A tyrosine on one strand of the target, a phage tail sheath C-terminal domain-containing protein from Streptomyces, lay at the heart of the binding site, met by three strands of an 86-residue minibinder. All structures and binding effects described here were model predictions, and experiments might show otherwise.

Target sequence: MSMTNSKGPARATLPQEDTRPKRLVSYLSESIRHSSTWAVFEPNDERLWASVRGAALATLTRSWQQGALEGKTPEEAFYVVCDASNNPQESIDDGKVICDIGIAPVRPAEFVTFTITQIARQSA

Starting binder: GKLTLTFKPLASPRKKGRSPFVYRLTITKDGKPSSSKNMNIALTIDKKTGKATVTVLQTRSMSKKDAEKFVKDNKKEIIDRIKALQ

Modelled complex:
């Protein structure tokens, strides 16, 4: 079993990194994107942005409830911005819905940010 | 032109003196909503010295370079305004 250079020793040398903010960000990003794939069937407008925002909030709230995010309230643990202020006409024309997210992982003690880009229905 | 700065809290600090204060900064020129530019920023305050640092987290309505320049050029006002909100 000495394909150790492929996975075994690497896992042993990085056990904490697999449960840290990078893994959480990847998981949340994929979960939110997966939960909003229906956006491809919708016009790219404020109604869609509110729905994508809601899907993101639901996923983040579940993560907070499960203890992955620090904070006594959701407002301490994460934010989601998905509205006209971060969806300019240029991204709308490209068929993109931009969702900017920040989270407070249980550890470490800094705020981590990431962006979800979802595809909406092309108007032409 | 006259700039109006509006600050909306996005997240509370997790820990006093260490956690950033996270705000959505909206910049409006001459009271015109169509001129509005937005960025998400973090204010970090060193507990020992009280020294404040402002970091641009996300921006879409202006380039990151322009947002960072704006924050640098207006750092004192941004810090004073956020501290007044606390």
């Amino acid at each position: 079993m000495s394909m150790t250079n492929s996975k075994g020793p690497a896992r042993a040398t990085l056990p904490q990194e697999d449960t840290r903010p990078k893994r959480l960000v990847s998981y949340l990003s994929e979960s939110i994107r997966h939960s909003s794939t229906w956006a491809v069937f919708e016009p790219n407008d404020e109604r869609l942005w509110a729905s994508v925002r809601g899907a993101a909030l639901a996923t983040l709230t579940r993560s907070w409830q499960q203890g992955a995010l620090e904070g006594k309230t959701p407002e301490e643990a994460f934010y989601v911005v998905c509205d006209a202020s971060n969806n300019p006409q240029e991204s709308i024309d490209d068929g993109k819905v931009i969702c900017d997210i920040g989270i407070a992982p249980v550890r470490p003690a800094e705020f981590v940010t990431f962006t979800i880009t979802q595809i909406a229905r092309q108007s032409a | 032109g006259k700039l109006t700065l509006t600050f909306k809290p996005l997240a509370s600090p997790r820990k006093k003196g260490r956690s950033p204060f996270v705000y959505r900064l909206t910049i409006t020129k001459d009271g015109k909503p169509s001129s509005s530019k937005n960025m998400n920023i973090a204010l970090t305050i060193d507990k020992k010295t009280g020294k404040a640092t402002v970091t641009v987290l996300q921006t879409r309505s202006m380039s990151k370079k322009d947002a960072e320049k704006f924050v640098k050029d207006n750092k004192k006002e941004i810090i004073d305004r956020i501290k007044a909100l606390q």

That tyrosine, Y79, lay against binder L10 and V22 and formed a hydrogen bond with binder Q58. Each mutant was built from and compared with the parent, the best design up to that point. All substitutions were in the binder.

## Mutant 1

L to E at position 10 and S to R at position 12 made predicted binding far weaker. L10 had rested on target Y79 and V81, while S12 shared a backbone hydrogen bond with target E75. The mutant could not be placed reliably. A carboxylate probably suited that nonpolar patch poorly, although the arginine may also have contributed.

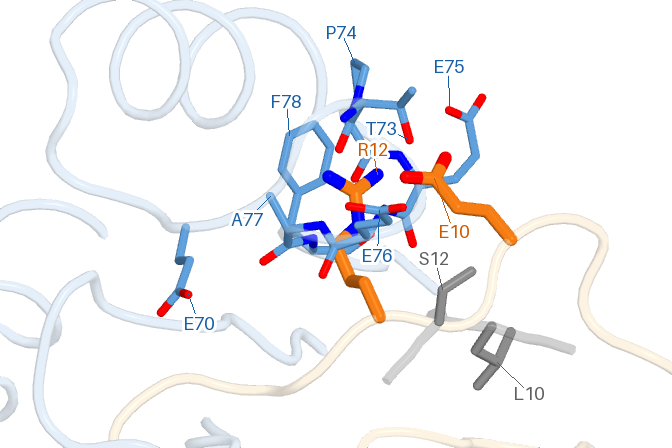
L to E at position 10 and S to R at position 12, overlaid on the parent's pose, with old side chains gray, new ones orange and target residues, including E75 and E76, blue. Dashes in these pictures mark polar contacts in a single prediction; the description keeps to bonds found in a majority of the models.

## Mutant 2

With R to L at position 14 and N to P at position 40, predicted binding was much weaker. R14 had donated a hydrogen bond to the backbone of target A109, which a leucine side chain cannot do. N40 only grazed the target, but proline lacks a backbone NH and may have disrupted the binder's third strand. No dependable binding mode emerged.

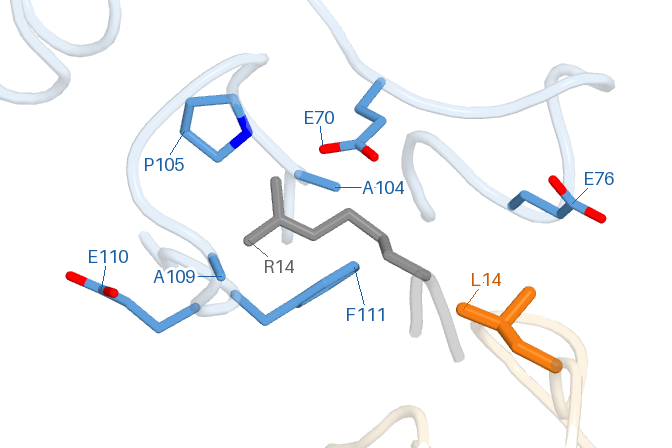
R to L at position 14, overlaid on the parent's pose near target E70, A109 and F111.

## Mutant 3

Combining R to W at position 14, Q to N at position 58 and R to Y at position 60 greatly weakened predicted binding. Q58 had hydrogen-bonded to target Y79 and the backbones of I101 and F114, partners that the shorter asparagine might not reach. The salt bridge from R60 to target D100 and the bond from R14 to target A109 were also at stake. The complex was too uncertain to show what mattered most.

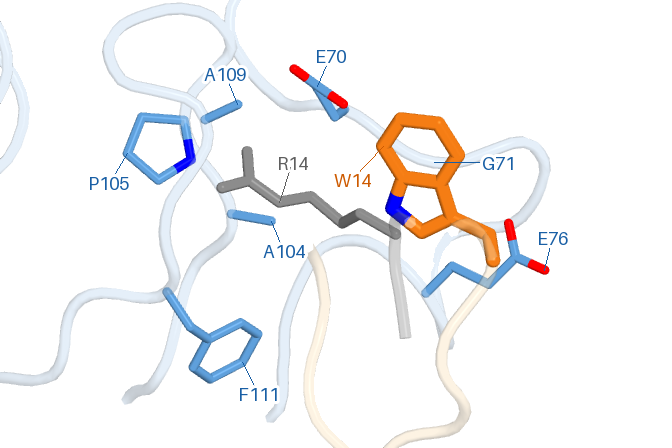
R to W at position 14, with target E76, A109 and F111.

## Mutant 4

S to K at position 12, R to T at position 24 and Q to H at position 58 gave far weaker predicted binding, with no reliable placement. R24 had touched target V81 and hydrogen-bonded to S85. Threonine was plausibly too short for that role, and a histidine ring may not have reproduced the hydrogen bonds of the Q58 amide.

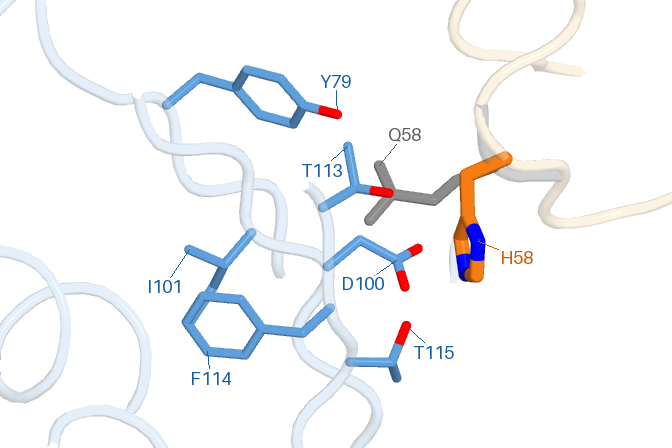
Q to H at position 58, overlaid on the parent's pose among target Y79, I101 and F114.

## Mutant 5

After S to T at position 12 and P to M at position 13, predicted binding was stronger, and this mutant became the parent. T12 kept the backbone hydrogen bond to target E75. Whereas P13 had made no lasting contact, M13 lay against target E76, A77, A104 and F111. The binder shifted, bringing its R18 against target A109. Flexible methionine plausibly fitted this largely nonpolar patch, although neither substitution was tested alone.

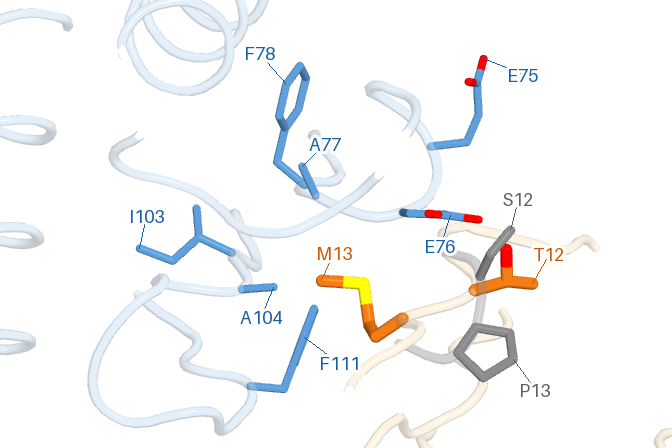
S to T at position 12 and P to M at position 13, with target E75, A77, A104 and F111.

## Mutant 6

M to K at position 13, R to N at position 14 and S to N at position 36 left predicted binding much weaker and the complex poorly defined. In the parent, R14 only brushed the target and loop residue S36 had no persistent partner. The likeliest cause was therefore the charge introduced where M13 had met target A77, A104 and F111.

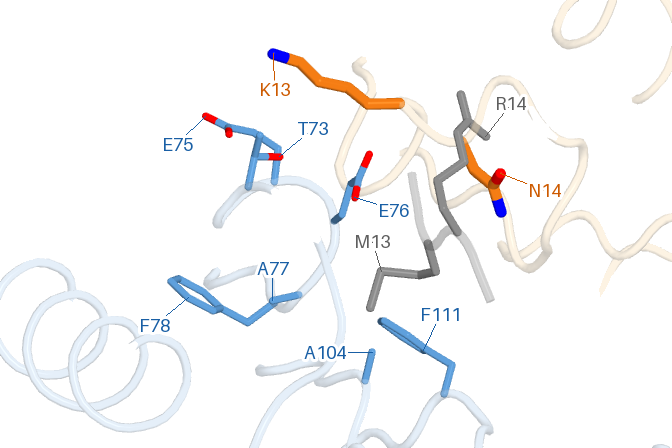
M to K at position 13 and R to N at position 14, overlaid on the parent's pose near target E76, A104 and F111.

## Mutant 7

Pairing T to S at position 6 with A to Y at position 11 weakened predicted binding. Position 6 stayed out of the interface. A11 had scarcely reached the target, whereas Y11 contacted its A104 and F111. However, binder M13, R18 and R24 lost their packing against target A104, A109 and V81, respectively, suggesting that accommodating the ring cost more than it returned in this setting.

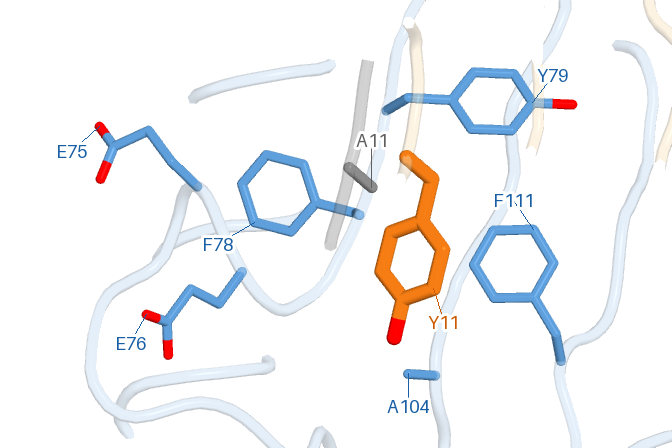
A to Y at position 11, with target Y79, A104 and F111.

## Mutant 8

The mutant carrying L to R at position 10 and R to K at position 14 was predicted to bind far more weakly, and its orientation was uncertain. The lysine was a conservative change at a marginal contact. Arginine, like glutamate earlier, put a charge where L10 had covered target Y79 and V81, the more probable source of the loss.

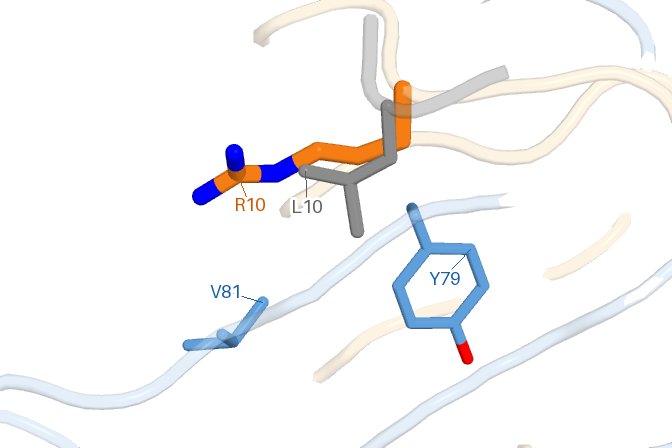
L to R at position 10, overlaid on the parent's pose beside target Y79 and V81.

## Mutant 9

A to L at position 11 and Q to S at position 58 resulted in weaker predicted binding. Unlike alanine, L11 settled against target E76, F78, Y79 and F111, but S58 retained none of the glutamine's contacts. As the binder moved, T12 gained packing on target E75, while M13 left target A104 and R18 no longer leaned on target A109. The lost hydrogen bonds may have outweighed the new packing.

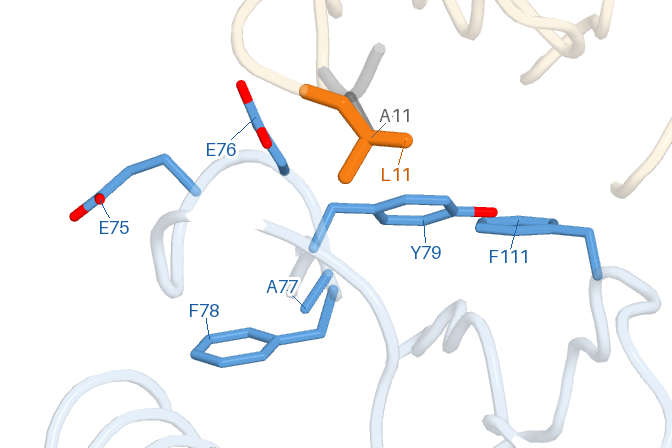
A to L at position 11, with target E76, F78, Y79 and F111.

## Mutant 10

Together, N to L at position 40, L to F at position 57 and R to Y at position 60 sharply weakened predicted binding. N40 had been peripheral, L57 had touched target F111 and T113, and R60 had bonded to target D100 and T115. Two new rings on one strand may have crowded the interface, but there was no trustworthy structure to check this against.

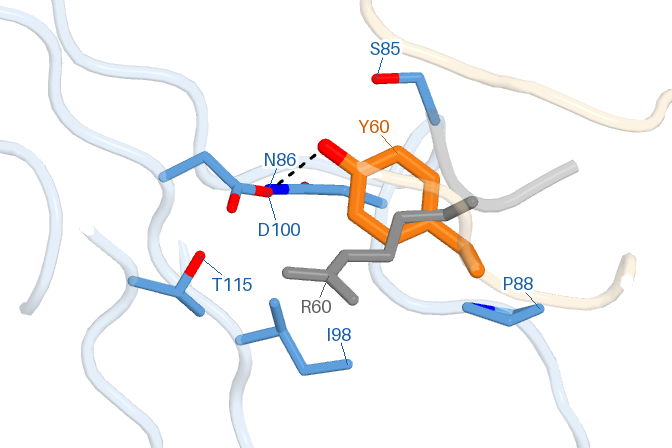
R to Y at position 60, with target N86, D100 and T115.

## Mutant 11

With K to M at position 15, R to K at position 18 and R to E at position 60, predicted binding fell far below the parent's. K15 had contacted target E70 and A109, and R18 had hydrogen-bonded to the A109 backbone. No clear arrangement was found. Making the binder less positive near target E70 and D100 was probably unfavorable, especially with glutamate facing aspartate.

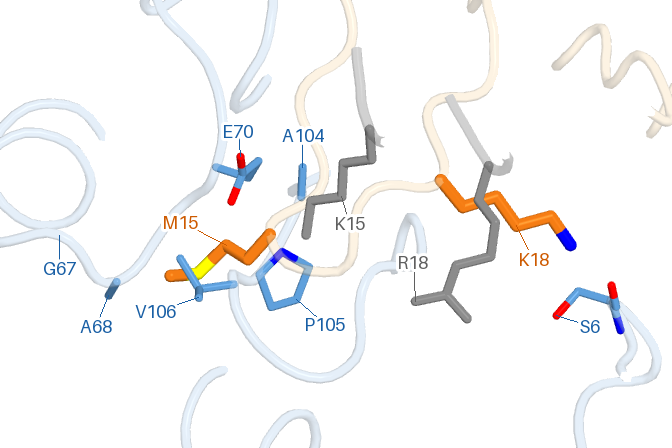
K to M at position 15 and R to K at position 18, overlaid on the parent's pose near target E70, A104 and P105.

## Mutant 12

L to K at position 10, T to S at position 12 and M to A at position 13 produced much weaker predicted binding and no convincing complex. Serine had already supported the backbone bond to target E75 in the starting binder. This pointed instead to lost nonpolar packing, from L10 on target Y79 and V81 and from M13 around target F111.

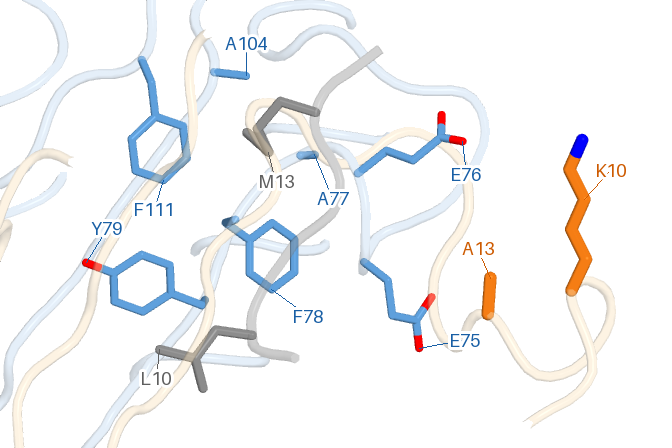
L to K at position 10 and M to A at position 13, overlaid on the parent's pose near target Y79, A104 and F111.

## Mutant 13

T to S at position 6, A to Y at position 11 and R to S at position 60 strengthened predicted binding, and all three were carried forward. S6 remained off the interface, while Y11 reached target E76, A104 and F111. S60 kept only the contact with target N86, giving up I98, T115 and the D100 salt bridge. Binder M13 and Q58 lost packing on target A104 and T113, respectively.

Only S60 distinguished this design from mutant 7, so it accounted for the improvement in that background. The contacts did not explain why.

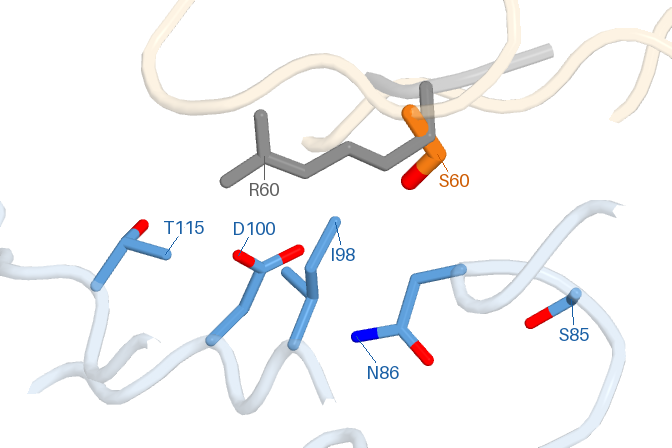
R to S at position 60, with target N86, I98, D100 and T115.

## Mutant 14

Introducing L to Y at position 10 and V to W at position 22 made predicted binding far weaker. L10 and V22 had shared target Y79, also touching its V81 and F111, respectively. The binder's position became uncertain, perhaps because large aromatic rings did not fit where the smaller aliphatic groups had sat.

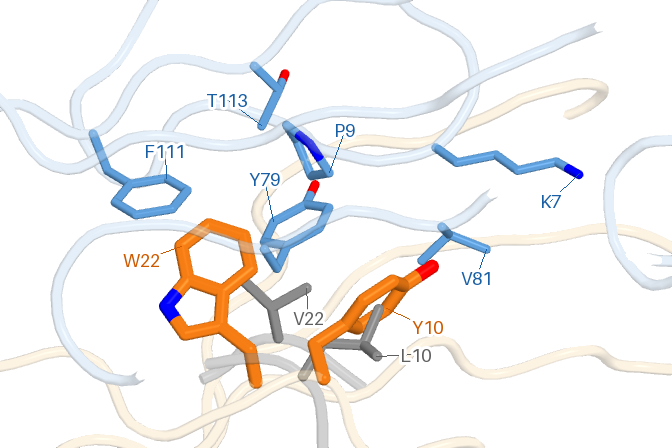
L to Y at position 10 and V to W at position 22, with target Y79, V81 and F111.

## Mutant 15

For R to K at position 24 with S to Y at position 60, predicted binding was much weaker. K24 still hydrogen-bonded to target S85 but lacked the arginine's bond to that residue's backbone and its contact with target V81. Y60 kept target N86 and added packing and a hydrogen bond with D100. The binder shifted, possibly to accommodate the ring, and either substitution could have been responsible.

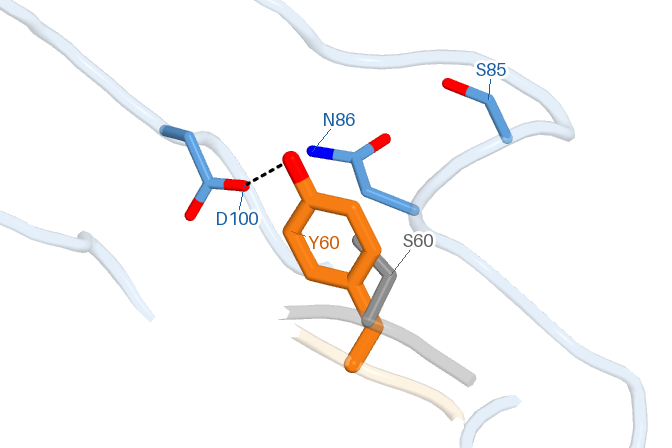
S to Y at position 60, with target S85, N86 and D100.

## Mutant 16

G to E at position 1 and P to I at position 20 yielded stronger predicted binding, and both were kept. Neither new residue contacted the target consistently, although P20 had touched its F111. Elsewhere, binder L57 gained packing on target F111 and Q58 on target T113, while Y11 left target A104. The benefit was presumably indirect and could not be assigned to either substitution.

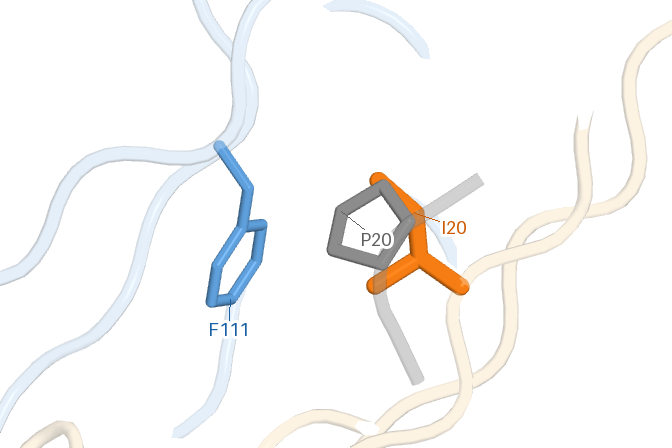
P to I at position 20, with target F111.

## Final design

Mutant 16 was the best design, with far stronger predicted binding than the starting binder and a confidently modelled interface. Its new residues were E1, S6, Y11, T12, M13, I20 and S60.

Final binder: EKLTLSFKPLYTMRKKGRSIFVYRLTITKDGKPSSSKNMNIALTIDKKTGKATVTVLQTSSMSKKDAEKFVKDNKKEIIDRIKALQ

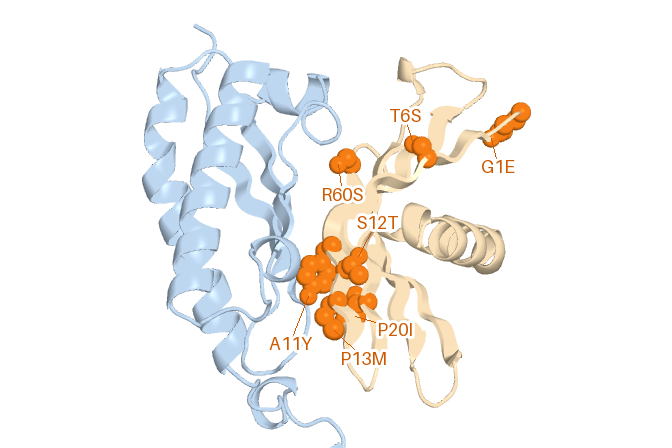
The whole final complex, with the target pale blue, the binder pale orange and side chains that differ from the start as orange spheres.

## What the predictions favored

The predictions favored nonpolar cover for target Y79, V81 and F111, supplied by moderately sized aliphatic side chains at binder L10, V22 and L57. Binder Y11 extended this cover and hydrogen-bonded to the target E76 backbone, but was part of a gain only alongside the small S60. T12 and M13 helped as a pair, although neither was among the final steady contacts.

Around this core, the favored polar residues were a glutamine at position 58 reaching target Y79 and the I101 and F114 backbones, R24 and N38 bonding to target S85, and K15 forming a salt bridge with target E70.

Since every mutant combined substitutions, the features to avoid remained inferences: charge at positions 10 or 13, large rings at 10 and 22, tyrosine or glutamate at 60, and replacement of R24 or Q58. Added local contacts did not ensure stronger predicted binding when established ones were lost.